# Substitutions in a nanobody against a HypC-family chaperone

Target, a HypC/HybG/HupF family hydrogenase formation chaperone from the TACK group: MCWGVPGKVVKVEGYSAIVDFGGGSKREVLLVVDDVKEGDFVVVHAGAAIEKIGRDELEELMGYYVEMADDPETKERIKEVMKEWLER

Starting nanobody: QVQLQESGGGLVQAGGSLRLSCAASGTSVSSYLMGWYRQAPGKEREFVATITSGGRTKYADSVKGRFTISRDNAKNTVYLQMNSLKPEDTAVYYCAVRIVKVSGTFGIGSYWGQGTQVTVSS

This is the structural model for those sequences.
Amino acid sequence: MCWGVPGKVVKVEGYSAIVDFGGGSKREVLLVVDDVKEGDFVVVHAGAAIEKIGRDELEELMGYYVEMADDPETKERIKEVMKEWLER
Amino acid sequence: QVQLQESGGGLVQAGGSLRLSCAASGTSVSSYLMGWYRQAPGKEREFVATITSGGRTKYADSVKGRFTISRDNAKNTVYLQMNSLKPEDTAVYYCAVRIVKVSGTFGIGSYWGQGTQVTVSS
């Protein structure tokens, strides 16, 4: 099992992408999964996107974090990211 | 390490029912979020249902009212009861453990089953 951090794909450039990790934090990652498009969500480990994750599933997992975590500052940051990424 | 084995798939007529099982081994999964996902030919894998450690459930809109996720912690097993099946439910169904990192930075860990085929004929 690998721990991954979710991000939103901003731009795809060949075998890499610029990924937004929330709050304006963007980094280039290697794409090791196929068919990644702008606006997709990915799980990133060690500089590589290792999984595409659906919007509905990501919303559930982020909501679970907000429910279970104790750190108010981190909860609020995740709620803000949910609004940024998941509201249309 | 967690290992997941799905069972209960098969061929069924439209309007019929199936019950999928996902037996976990290697560790207790009672404290984790468990889920069912499916992938039809030519489509991306999609969320079907999840159940939290506290028993709260969530369903994809396409299966609400027809599918029910449940867990039996004593058997380390999660189930998907599928009723009123439609041809568009045809897919490989995957069970997963989703481990959400709740201390510090948000993170996701996952273990996936091998999948079980469900085919719904009209």
């Amino acid at each position: 099992m690998c721990w991954g951090v979710p991000g939103k794909v901003v731009k795809v450039e060949g075998y890499s992408a610029i990924v937004d990790f929330g709050g304006g934090s963007k980094r280039e990652v290697l794409l090791v999964v196929d068919d990644v498009k702008e606006g997709d969500f990915v799980v990133v480990h060690a500089g590589a996107a290792i999984e595409k994750i659906g919007r509905d599933e990501l919303e559930e997992l982020m909501g679970y974090y907000v429910e279970m975590a104790d750190d108010p500052e981190t909860k609020e940051r995740i709620k803000e990211v949910m609004k940024e990424w998941l509201e249309r | 390490q967690v290992q997941l084995q799905e069972s209960g798939g098969g061929l069924v007529q439209a309007g019929g029912s199936l019950r999928l099982s996902c037996a976990a081994s290697g560790t207790s999964v009672s404290s984790y979020l468990m889920g069912w996902y499916r992938q039809a030919p030519g489509k991306e894998r999609e969320f079907v249902a999840t159940i939290t450690s506290g028993g709260r459930t969530k369903y994809a809109d396409s299966v609400k009212g027809r599918f029910t996720i449940s867990r039996d912690n004593a058997k380390n097993t999660v189930y998907l009861q599928m009723n009123s099946l439609k041809p568009e439910d045809t897919a490989v169904y995957y069970c997963a453990v989703r481990i959400v990192k709740v201390s510090g930075t948000f993170g996701i860990g996952s273990y996936w089953g091998q999948g079980t085929q469900v085919t719904v004929s009209s």

The site combines the target's N-terminal segment (M1 to P6) with a helix bearing acidic E57 and E60 and hydrophobic L61, M62, Y64 and Y65. The nanobody's CDR3 spans both. Numbering is sequential along each chain, not by an antibody scheme.

All structures, and all judgments of whether binding rises, falls or holds, come from computation rather than measurement. Each mutant is compared with the parent sequence, the best design so far.

## K58->I, V100->I, G107->R

With K58->I, V100->I and G107->R, predicted affinity is much lower. In the parent sequence, K58 lies against target E60, V100 against L61, Y64 and Y65, and G107 grazes W3 and G4. The mutant has no reliable modelled placement, and the three effects cannot be separated.

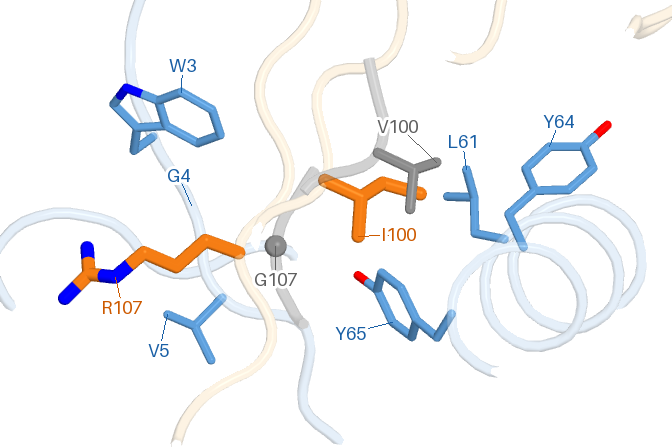
V100->I and G107->R near target W3, G4, L61, Y64 and Y65, with old side chains gray, new ones orange and target residues blue. In every panel, a dashed line is a polar contact in that particular model; some don't hold up in repeat predictions, and the text doesn't count them.

## L33->F, R98->A, G109->Q

The combination L33->F, R98->A and G109->Q is predicted to be severely damaging. L33 normally contacts target L61 and Y64, G109 skims M1 to W3, and R98 forms salt bridges with E51 and E57. Alanine cannot pair with those acids, a plausible cause, though the mutant's binding mode is uncertain.

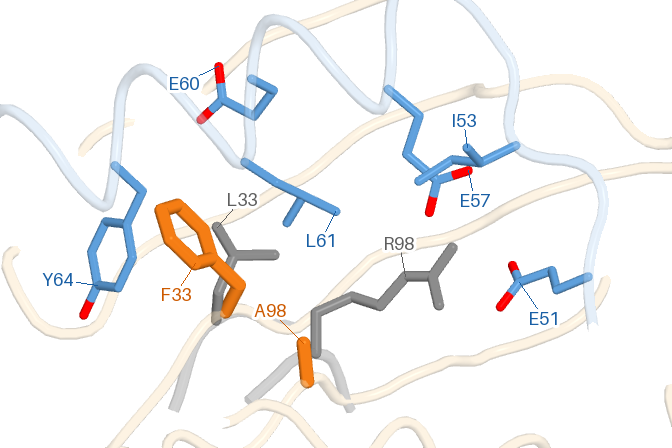
L33->F and R98->A, overlaid on the parent's pose, near target E51, E57, L61 and Y64.

## F106->N

The predicted effect of F106->N is negative. This CDR3 ring sits among target P6, L61, M62, Y65 and I78, whereas asparagine only brushes V5 and Y65. The binder's V100 and I108 also lose L61. A small polar side chain probably leaves this hydrophobic pocket underfilled.

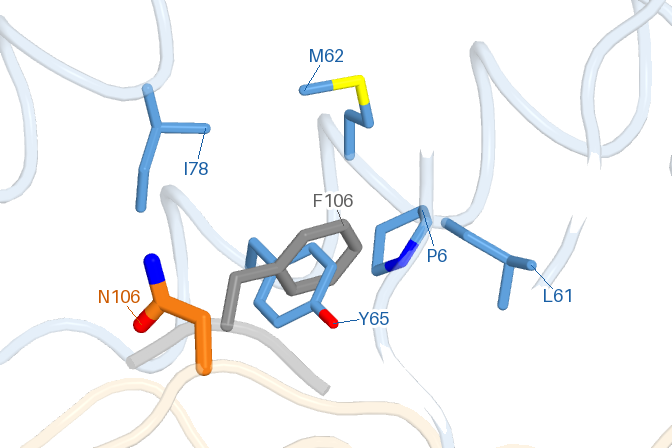
F106->N among target P6, L61, M62, Y65 and I78.

## S53->G

S53->G is predicted to be tolerated. The CDR2 serine only grazes target Y64, and glycine makes no lasting contact, so little seems to be lost. The parent sequence stays.

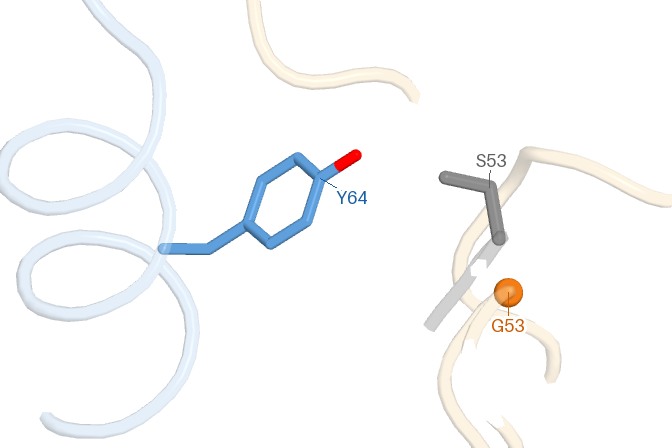
S53->G beside target Y64.

## F106->Y

F106->Y leaves predicted affinity about the same. Tyrosine keeps target P6, M62, Y65 and I78, gives up L61, and hydrogen-bonds to the backbone of F21. The pocket apparently accepts either ring, and F106 is retained.

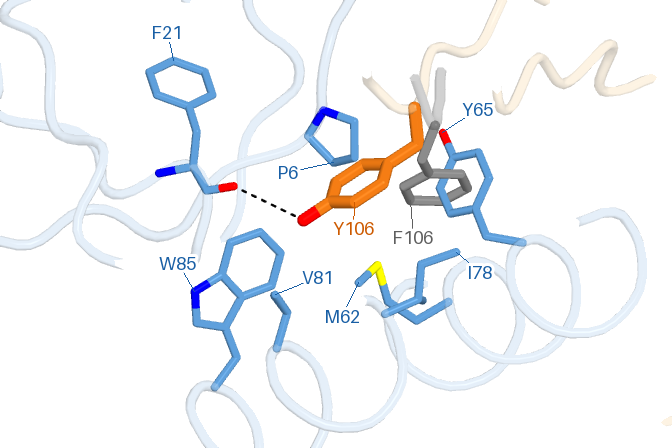
F106->Y with target P6, F21, M62, Y65 and I78.

## Y32->N

Predicted affinity is higher with Y32->N. Neither residue at this CDR1 position holds a steady target contact. The only new feature, binder E44 approaching the like-charged target D35, should not help, so the contacts leave the gain unexplained. This mutant becomes the parent sequence.

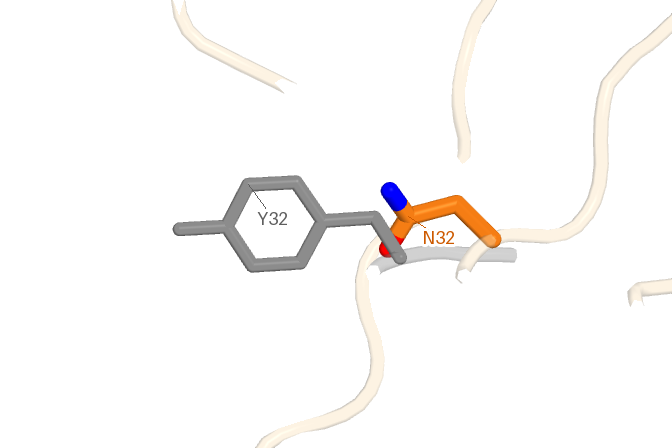
Y32->N, with no target residue near enough to draw.

## L33->W, K101->F, F106->Y

Together, L33->W, K101->F and F106->Y have a strongly negative predicted effect. W33 adds target E57 and E60 to leucine's L61 contact, and F101 meets W3 as lysine did. The binder shifts, however, and Y106 keeps only Y65 and I78 of the pocket. Since F106->Y alone was neutral on the earlier parent, the other bulky rings may be what displaces it.

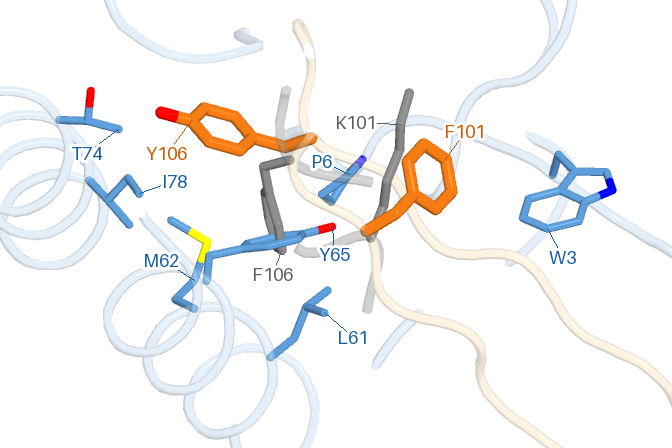
F106->Y and K101->F near target W3, P6, Y65 and I78.

## G107->L

On its own, G107->L gives a much lower predicted affinity. Leucine rests against target W3, which glycine only skimmed. Elsewhere, binder V100 loses Y64 and G104 loses its backbone hydrogen bond to Y65, although L33 and F106 gain contacts with those tyrosines. In this sequence, the added side chain may unsettle CDR3.

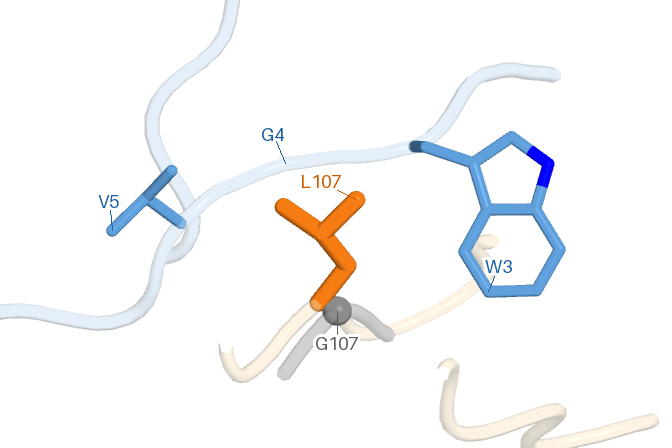
G107->L beside target W3, G4 and V5.

## K58->N, K101->T

The pair K58->N and K101->T is predicted to be very damaging. In the current parent, K58 forms a salt bridge with target E60 and K101 lies along W3. Shorter, neutral side chains could forfeit both, but no dependable complex emerges to show which matters.

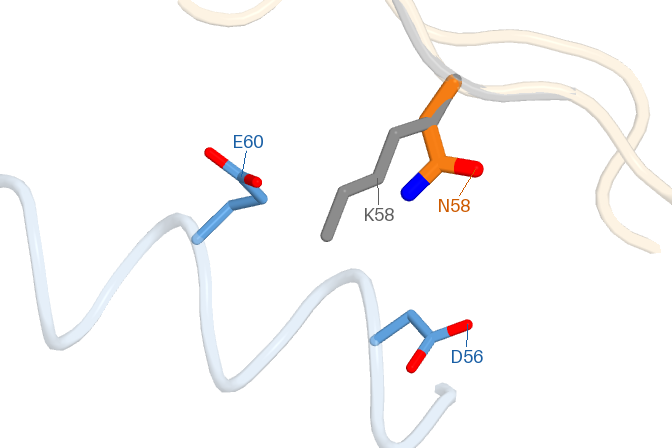
K58->N, overlaid on the parent's pose, near target D56 and E60.

## V102->G

Predicted affinity falls sharply with V102->G. This CDR3 valine covers target Y64, M68 and A69, and the mutant cannot be placed with confidence. Glycine removes that hydrophobic cover and loosens the loop, either of which this parent may depend on.

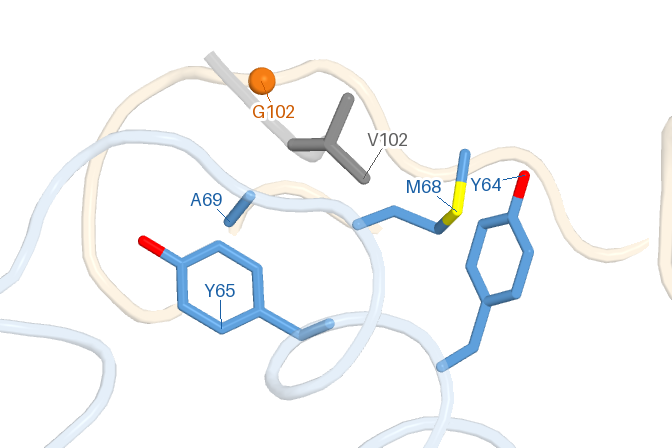
V102->G, overlaid on the parent's pose, near target Y64, Y65, M68 and A69.

## G104->D

G104->D has a large negative predicted effect. The glycine's backbone hydrogen-bonds to target Y65, and the mutant finds no convincing binding mode. Aspartate may strain the CDR3 turn or bring its charge too near target D71 and E73.

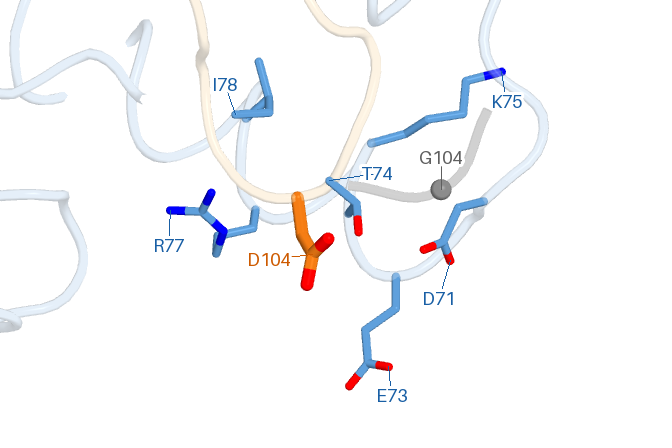
G104->D, overlaid on the parent's pose, near target D71, E73, T74 and R77.

## S53->Y, T105->V, F106->V

For S53->Y, T105->V and F106->V, predicted affinity is far lower. S53 only brushes target Y64, and T105 is similarly loose against Y65 and T74, while F106 fills the hydrophobic pocket. Losing the ring is the likeliest cause, as with asparagine, but it is not isolated and the modelled complex is unreliable.

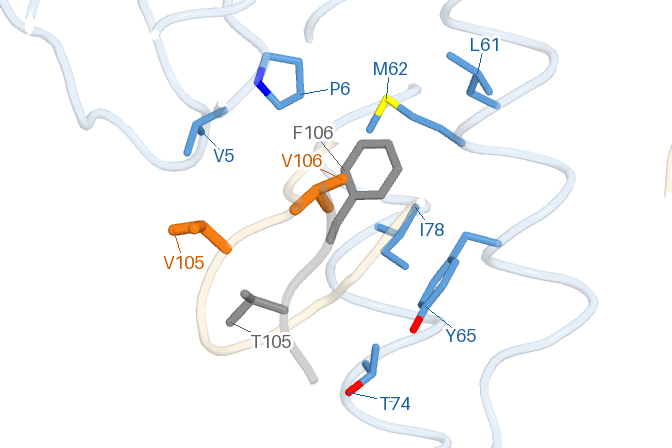
F106->V and T105->V near target P6, L61, M62, Y65, T74 and I78.

## S31->Y, G109->V

Combining S31->Y and G109->V is predicted to be highly damaging. Y31 touches target Y64 as lightly as serine did, while V109 presses on M1 and W3, which glycine only grazed. Binder I99 loses W3, V100 loses L61, and G104 loses its bond to Y65. Valine may be crowding CDR3 out of position.

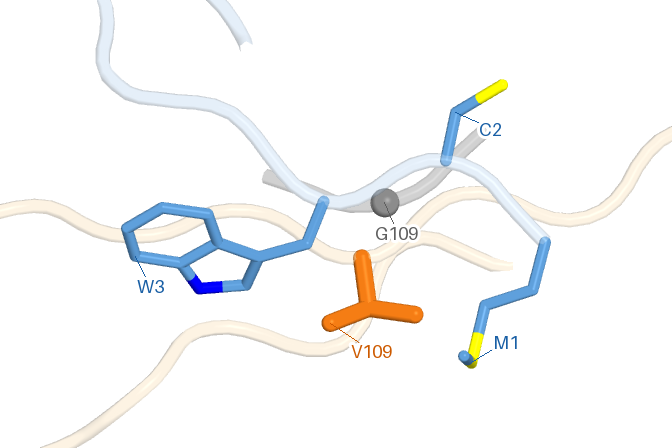
G109->V beside target M1, C2 and W3.

## R98->N, S103->H, G109->Y

The predicted effect of R98->N, S103->H and G109->Y is strongly negative. Asparagine cannot reproduce arginine's salt bridges to target E51 and E57. Rings also replace S103, lightly touching D70, and G109, next to the target's N-terminus. With no trustworthy placement, lost charge and added bulk both remain possible causes.

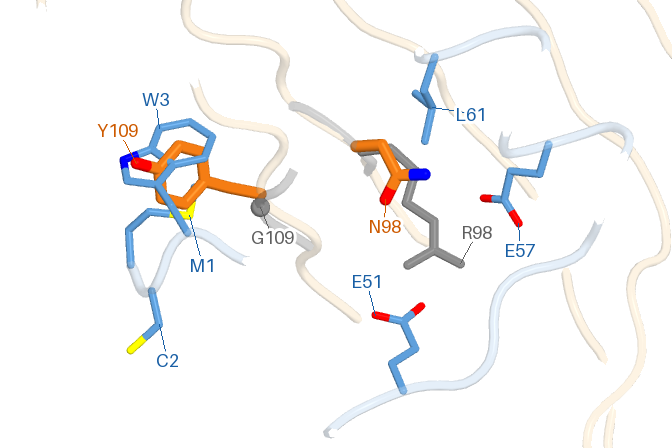
R98->N and G109->Y, overlaid on the parent's pose, near target M1, W3, E51 and E57.

## G54->R, G107->L

G54->R with G107->L is predicted to be advantageous. In CDR2, where glycine had no steady contact, R54 forms a salt bridge with target E67. L107 now lies against both W3 and V5. Because G107->L alone did badly on this same parent, R54 makes the difference, perhaps by anchoring the binder so that the leucine fits. Both substitutions enter the parent sequence.

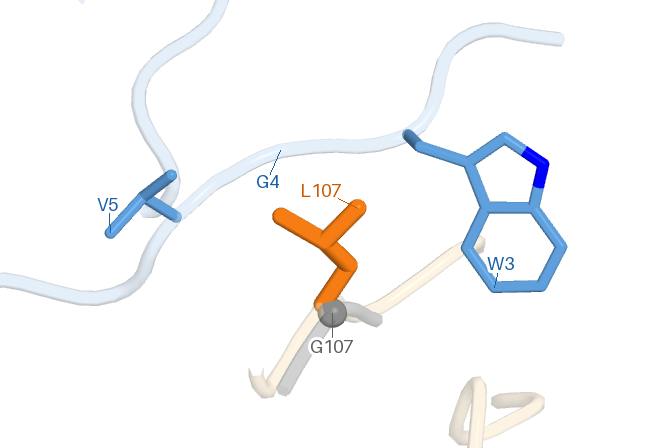
G107->L against target W3, G4 and V5.

## S28->I, T52->S, V102->G

Predicted affinity is higher with S28->I, T52->S and V102->G. Position 28 stays clear of the target. S52 keeps threonine's contact with target E60 and adds hydrogen bonds to E60 and Y64. G102 gives up Y64 and M68 and merely grazes Y65, while binder S31 and N32 now engage Y64. This firmer hold by CDR1 and CDR2 may explain why a previously harmful glycine is accommodated, but no single substitution can be credited. All three are kept.

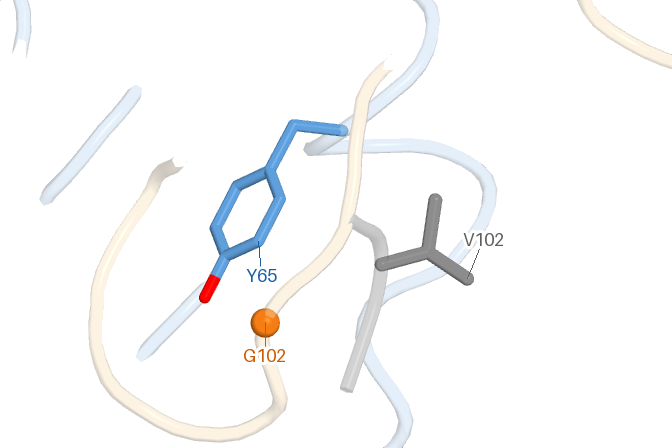
V102->G near target Y65, with the earlier binder overlaid on the new pose.

## The resulting design

The best design carries S28->I, Y32->N, T52->S, G54->R, V102->G and G107->L. Its predicted affinity is far higher than that of the starting nanobody, and its interface is modelled with confidence.

Final sequence: QVQLQESGGGLVQAGGSLRLSCAASGTIVSSNLMGWYRQAPGKEREFVATISSRGRTKYADSVKGRFTISRDNAKNTVYLQMNSLKPEDTAVYYCAVRIVKGSGTFLIGSYWGQGTQVTVSS

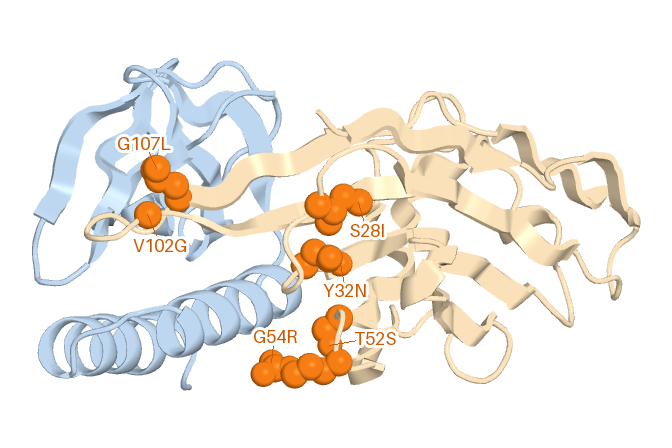
The final complex, with the target pale blue, the binder pale orange and side chains that differ from the start as orange spheres.

## What this target wants

The predictions favor a hydrophobic CDR3 core. Binder position 106 suits an aromatic ring, F or Y, in the pocket lined by target P6, M62, Y65 and I78. V100 and I108 cover L61, I108 pairs with the backbone of G4, and I99, K101 and L107 lie against W3.

Around that core, the models favor positive charges facing the target's acids: R98 for E51 and E57, R54 for E67, and R56 for E60. A small hydroxyl side chain at 52 reaches both E60 and Y64.

The predictions argue against a small polar residue at 106 and aspartate at 104. Removing R98 or K58, or enlarging L33 or G109, also looks unfavorable, though these were tried only in combinations. L107 and G102 depend on context: each is predicted to be damaging alone, and each succeeds only in a mutant that also gains polar contacts between CDR2 and the target helix.